# Minibinder variants against an Actinomycetes carrier domain-containing protein

The target is a carrier domain-containing protein from Actinomycetes, possibly a single domain of it.

Target sequence: MTTSASRTLTDTDFAALLHGVGLDRRRGPESWSTTFADLDLDSLARVELASRIKGRLGVEVEDRVTADSTPAEVLDLVNDLAGARAGLA

Starting binder: SNNDDELTEAIIDLSREVVKRFDLDISEDKIEELKEKIKELLKKGKKKDLEKLYKDLKDEVEKIKKSKKNPKKKADKLLRRLIRLIMNQ

The predicted pose of the binder on its target:
């Protein structure tokens, strides 16, 4: 069994999650510096995003993802938290 | 009167208002399914979760009413997300 020290959310996986919660299909990683509010990702979309991240990675981020957050900030947060959990072996 | 019935009606009345105001293609049958699921979640003790969801829903509807950009599309996405979040409990 490998430790999940390298288990992170890849850019490809994160793009798919964002599209799954309603990000415009024409937007890719170039939009990840724009806030969720400006991307038209409402509070229910952010709850859904956090729920999917918890299901995939076991990481709790719902209270940290706000209208003024950006996808880039969320990705960094998720991978930092996922890395910290992997280091607890 | 029963506070649980008031919360159910508040969520359902707001949902119907959104459908009518933005001319959404969401059937009354779907709204009745939503209503029955909300009643079920209240019996399971999910009242605080539903109160928060109602507050978020109200806030998002007010933002859409003031939006100059694609209010019908935003309302449709919002209500379908609400339905998905509730039905998947």
């Amino acid at each position: 069994m490998t430790t999940s020290a390298s288990r992170t959310l890849t850019d490809t996986d994160f793009a798919a999650l964002l599209h799954g919660v309603g990000l415009d299909r024409r937007r890719g990683p170039e939009s990840w510096s724009t806030t969720f509010a400006d991307l038209d990702l409402d509070s229910l979309a952010r709850v859904e995003l956090a729920s999917r991240i918890k299901g995939r990675l076991g990481v709790e981020v719902e209270d940290r993802v706000t209208a003024d957050s950006t996808p880039a900030e969320v990705l960094d947060l998720v991978n930092d938290l996922a890395g910290a959990r992997a280091g607890l072996a | 009167s029963n506070n649980d019935d008031e919360l159910t009606e508040a969520i359902i009345d707001l949902s119907r208002e959104v459908v009518k105001r933005f001319d959404l293609d969401i059937s009354e049958d779907k709204i009745e399914e939503l209503k029955e699921k909300i009643k079920e979640l209240l019996k399971k003790g999910k009242k605080k979760d539903l109160e928060k969801l109602y507050k978020d829903l109200k806030d998002e509807v007010e933002k859409i009413k003031k939006s100059k950009k694609n209010p019908k599309k935003k309302a449709d996405k919002l209500l379908r997300r609400l339905i998905r979040l509730i039905m998947n409990q």

All structures and outcomes here express a computational model's view of the interface, and none is a lab measurement.

## Helices 3 and 4 at the target's D42–E48 stretch

Each variant is built on the best design so far, called the reference, and compared with it. The first is R81M/L82Y, in binder helix 4. R81 forms a salt bridge with target D42, hydrogen-bonds to the backbone of target V21 and lies against target L44 and A45, while binder L82 also touches L44. Predicted affinity falls sharply, and the binder has no reliable placement. Lost polar contacts or the added bulk of tyrosine could be responsible.

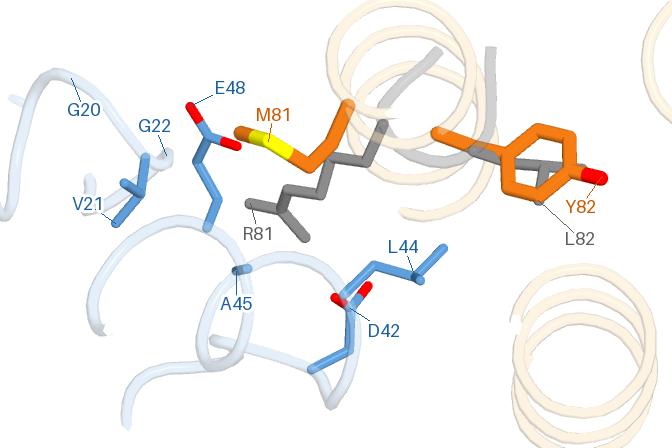
R81M/L82Y near target V21, D42 and L44, with old side chains in gray, new ones in orange and target residues in blue. Here and below, any dashes link polar atoms that lie close in one sampled model; the discussion ignores those that don't recur across predictions.

R81K/R84N replaces the same arginine along with R84, which pairs with target E48 but sits close to the like charge of target R52. The pair is expected to reduce affinity greatly. No dependable complex emerges, so it is unclear whether the shorter lysine, the neutral asparagine or both are at fault.

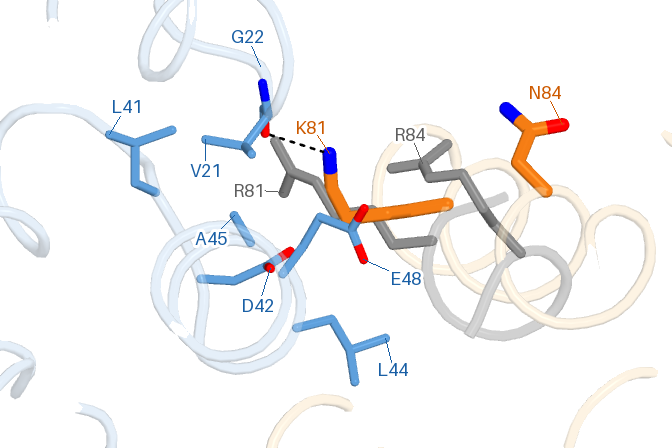
R81K/R84N beside target V21, D42, L44 and E48.

E60D shortens a helix 3 glutamate that hydrogen-bonds to the side chain and backbone of target S43 and touches target D42 despite their shared charge. Predicted binding is reduced, and the bound arrangement becomes uncertain. Aspartate keeps the charge, which suggests that reach matters here.

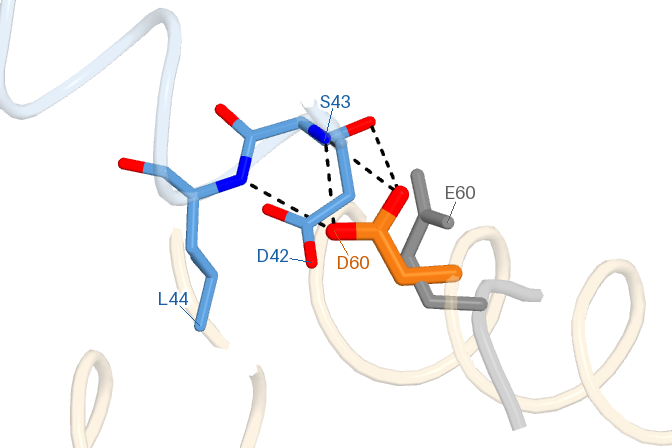
E60D with target D42, S43 and L44.

R81L changes only the arginine that links target D42 and V21. This mutation is predicted to weaken binding severely. Its contacts cannot be read with confidence, but a branched hydrocarbon is probably a poor neighbor for a carboxylate and a polar stretch of backbone.

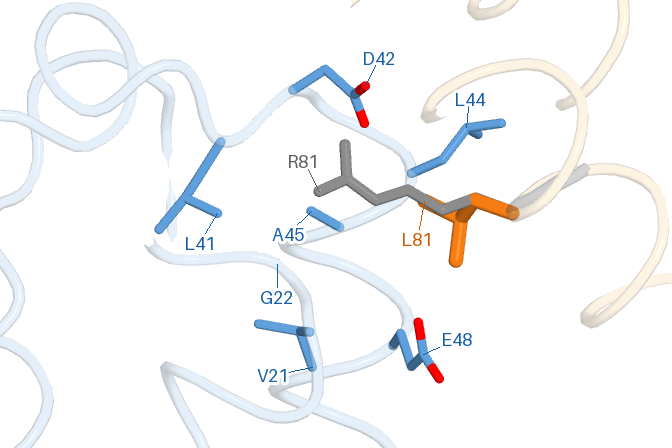
R81L laid onto the reference pose, near target V21, D42 and A45.

L78R puts a charge in place of a helix 4 leucine that rests on target L44. Predicted affinity drops steeply, with no trustworthy placement of the binder. A long, charged side chain likely covers that hydrophobic residue less well than leucine does.

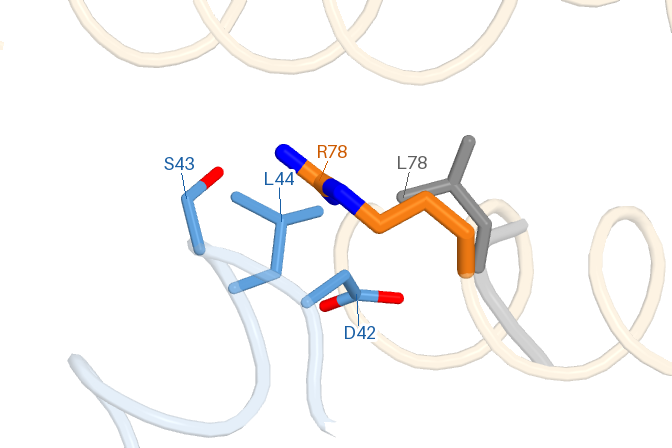
L78R overlaid on the reference pose, with target D42, S43 and L44.

E60A removes the carboxylate that bonds to target S43. Predicted binding is much reduced. The model settles on no clear complex, though alanine's inability to make side-chain hydrogen bonds is a plausible cause.

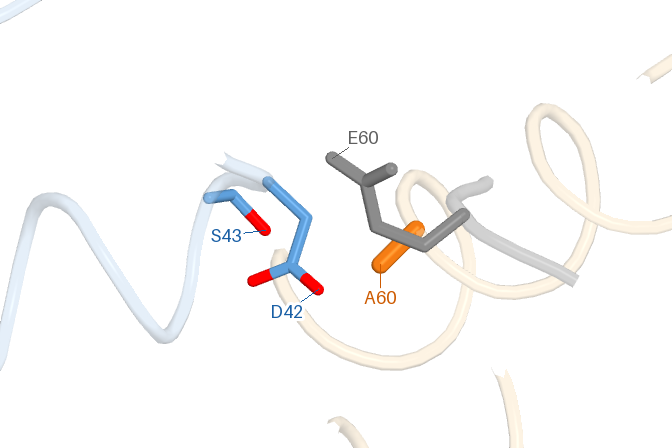
E60A next to target D42 and S43.

D56K reverses the charge of a helix 3 residue that only grazes target S43 and L44. Predicted affinity rises substantially, and this variant becomes the reference. K56 lies against target L44 and V47. Its long carbon chain probably covers them better than aspartate can, and a positive charge may also suit this largely acidic surface.

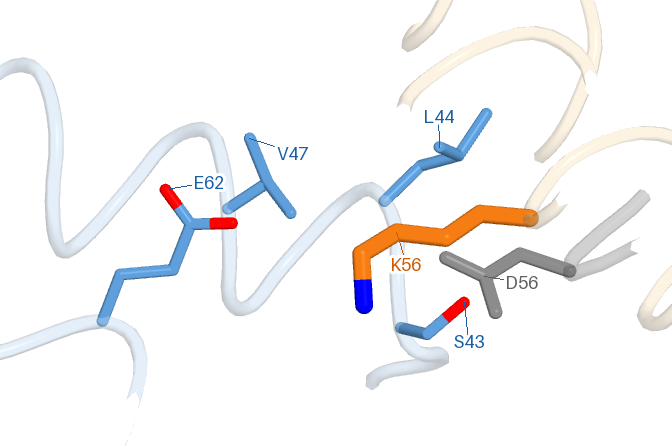
D56K among target S43, L44, V47 and E62.

With K56 in place, E60T swaps the glutamate bonded to target S43 for a short, branched residue. It is expected to reduce affinity greatly. T60 touches target D42 but makes neither hydrogen bond to S43. Binder R81 also loses its salt bridge, and binder L82 leaves target L44. New contacts from binder L53 to L44 and from R81 to target E48 apparently do not compensate.

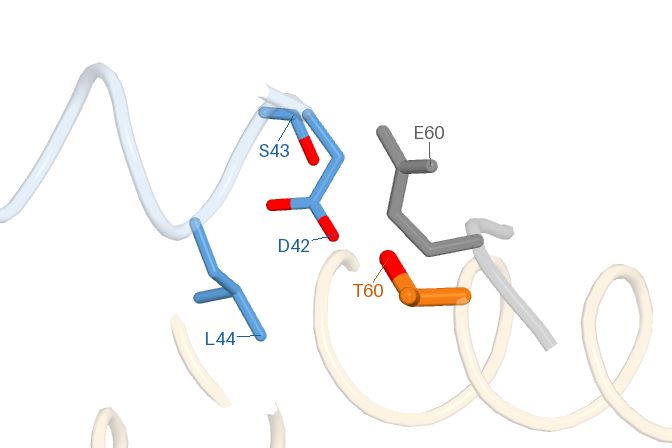
E60T facing target D42, S43 and L44.

L53F/R81Y introduces two aromatic rings. L53, in helix 3, only brushes target L44 and V47, whereas R81 bonds to target V21 and D42 and touches A45. Predicted affinity falls far below that of the reference. The binder cannot be placed reliably, and neither ring can be singled out as the cause.

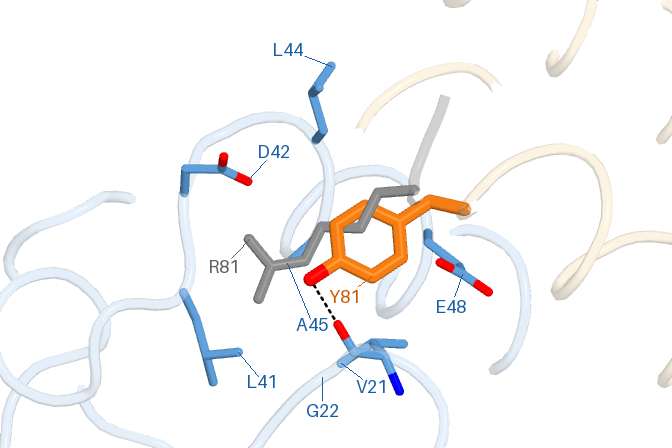
R81Y near target V21, D42, L44 and A45.

R81F alone replaces the arginine and its bonds to target V21 and D42 with a nonpolar ring. Predicted binding is greatly reduced, with no well-defined complex. As with leucine, hydrophobic bulk seems ill suited to this partly polar spot.

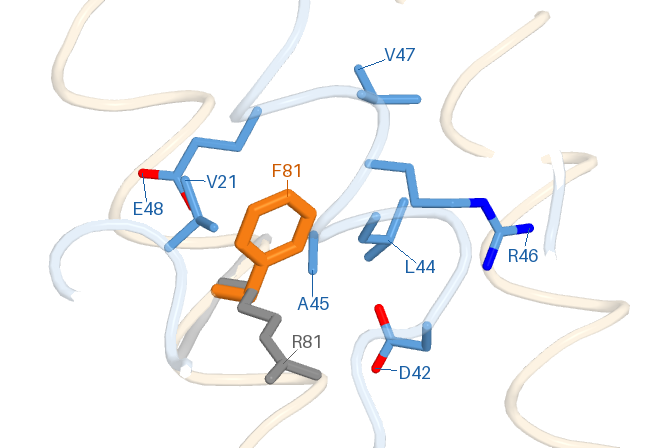
R81F laid onto the reference pose, with target V21, D42, L44 and A45.

E60D, now alongside K56, again shortens the side chain that bonds to target S43. Here it is predicted to weaken binding by a wide margin. D60 keeps both hydrogen bonds to S43 and adds one to the backbone of target L44. However, binder K56 loses its contact with L44 as binder L53 gains one. The shorter acid may make its bonds only by shifting helix 3 into a less favorable position.

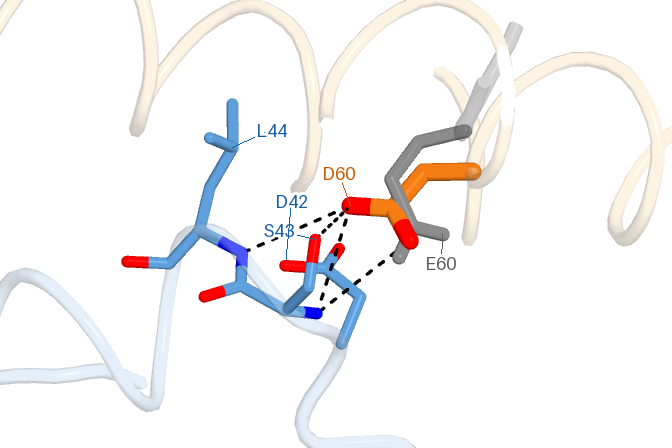
E60D against target D42, S43 and L44.

## Helix 1 and the helix 3 edge near target E62

D13E/D49R alters two aspartates, in helices 1 and 3 respectively, neither in steady contact with the target. The pair is expected to enhance affinity, and both mutations carry forward. R49 forms a salt bridge with target E62 and binder K52 gains one with target D63, although binder E60 sits less closely against target S43. E13 still has no steady contact. Better charge matching at position 49 is the likelier explanation, but no variant separates the two mutations.

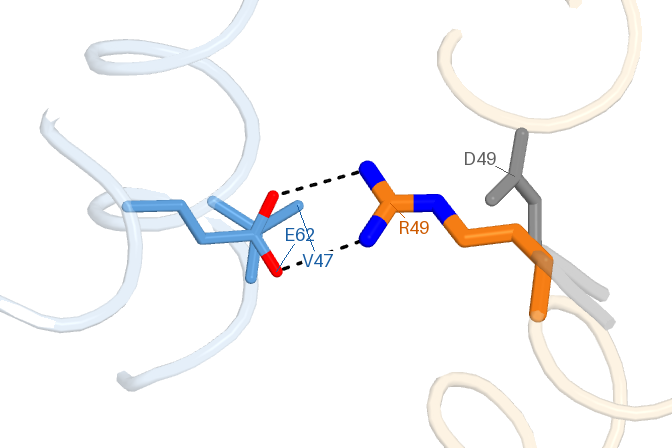
D49R with target V47 and E62.

## Around target L44 and the neighboring loops

L53F/L78P changes one leucine that skims target L44 and V47 and another that sits against L44. Predicted affinity falls sharply. F53 now contacts L44, while P78 hardly reaches target D42 or L44. Proline may both remove packing and disturb helix 4, though a cost from F53 cannot be excluded.

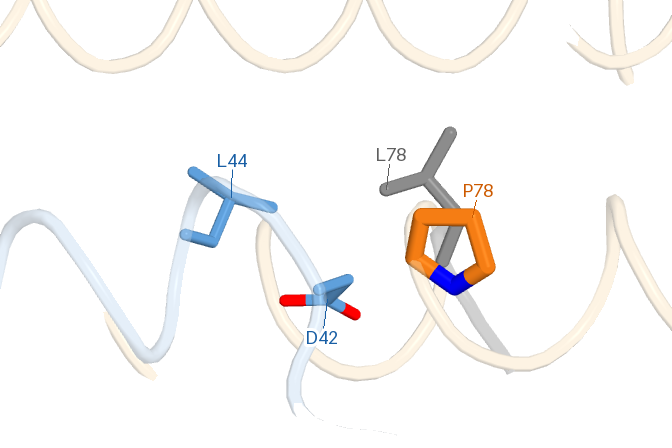
L78P near target D42 and L44, with the old binder laid onto the new pose.

L78Y/R84K replaces the leucine on target L44 and the arginine paired with target E48. Predicted binding is reduced. Y78 touches target D42 and L44 and hydrogen-bonds to S43, but K84 makes no lasting contact. Binder K56 also leaves L44, and binder E60 loses its D42 contact and its bond to the S43 backbone. The missing salt bridge, crowding by tyrosine or both may outweigh the new contacts.

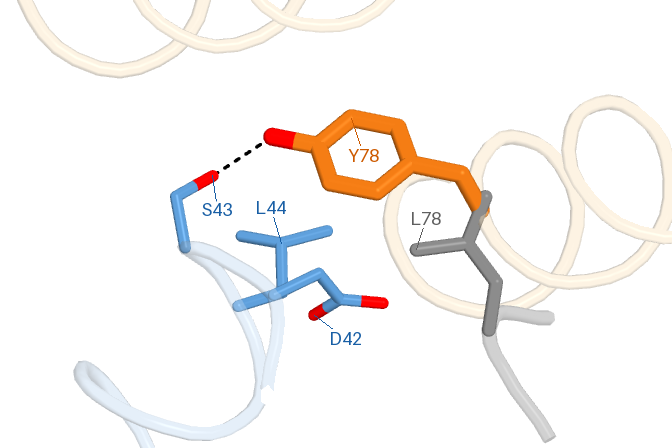
L78Y beside target D42, S43 and L44.

R81S puts a small polar residue in place of the arginine, which here bonds to target V21 and D42 and touches L44 and A45. Predicted binding is improved, making this the new reference. S81 rests on L44, and binder K77 now touches target G22 and hydrogen-bonds to its backbone. Serine may leave room for helix 4 to meet this loop in a way that larger replacements do not. Those were made in earlier references, however, so the surrounding sequence may also matter.

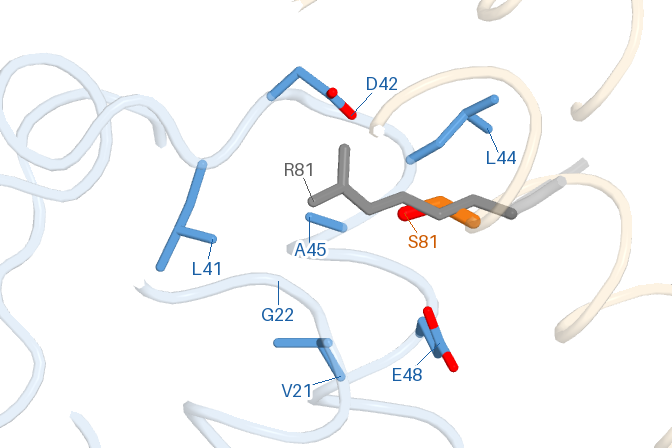
R81S near target V21, G22, D42 and L44.

K74Y replaces a helix 4 lysine that makes only glancing contact with target D40. Predicted binding is essentially unchanged, and the reference keeps K74. Y74 lies against D40 and hydrogen-bonds to it, so the contacts alone do not explain the lack of gain.

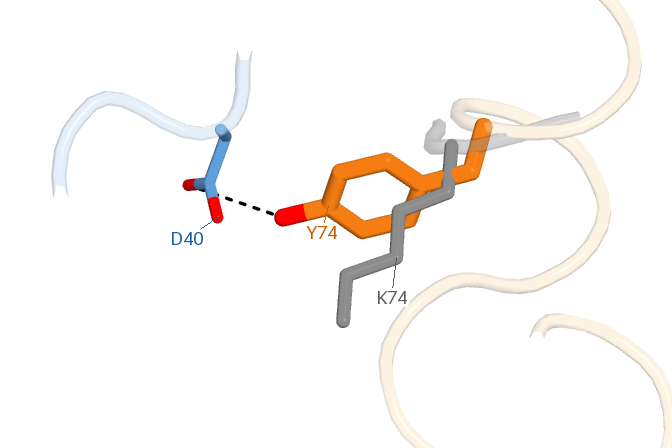
K74Y with target D40.

## The whole interface

The best design carries D13E/D49R/D56K/R81S. Its predicted binding is greatly improved over the start, and its interface is modelled with confidence.

Final binder: SNNDDELTEAIIELSREVVKRFDLDISEDKIEELKEKIKELLKKGKKKRLEKLYKKLKDEVEKIKKSKKNPKKKADKLLRSLIRLIMNQ

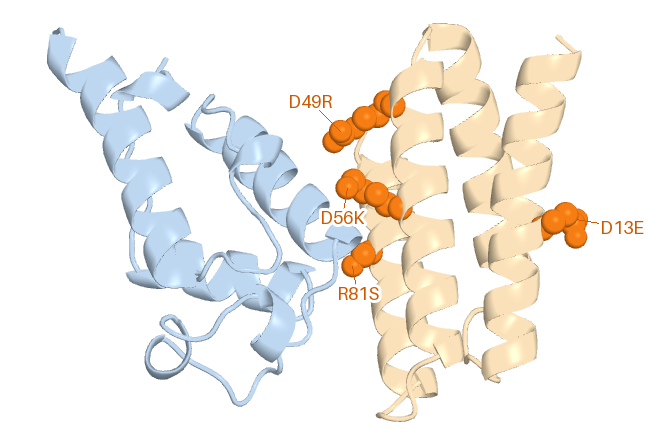
The final complex, with the target in pale blue, the binder in pale orange and side chains that differ from the start as orange spheres.

The predictions favor a binder that surrounds target L44 with aliphatic side chains: L57, L78, L82, L85 and the long stem of K56, with the last two also covering target V47. Beside this patch, they favor glutamate at binder position 60 to hydrogen-bond with target S43. Basic binder residues suit the rim, where R49 and K52 pair with target E62 in the final model, R84 pairs with target E48, and K77 bonds to the backbone of target G22 and D40.

At binder position 81, arginine is workable and serine is preferred in the final context, while hydrophobic bulk is disfavored. The predictions also argue against shortening E60 or placing arginine at 78. Proline or tyrosine at 78 and replacements of R84 call for caution too, although they appear only in paired mutations.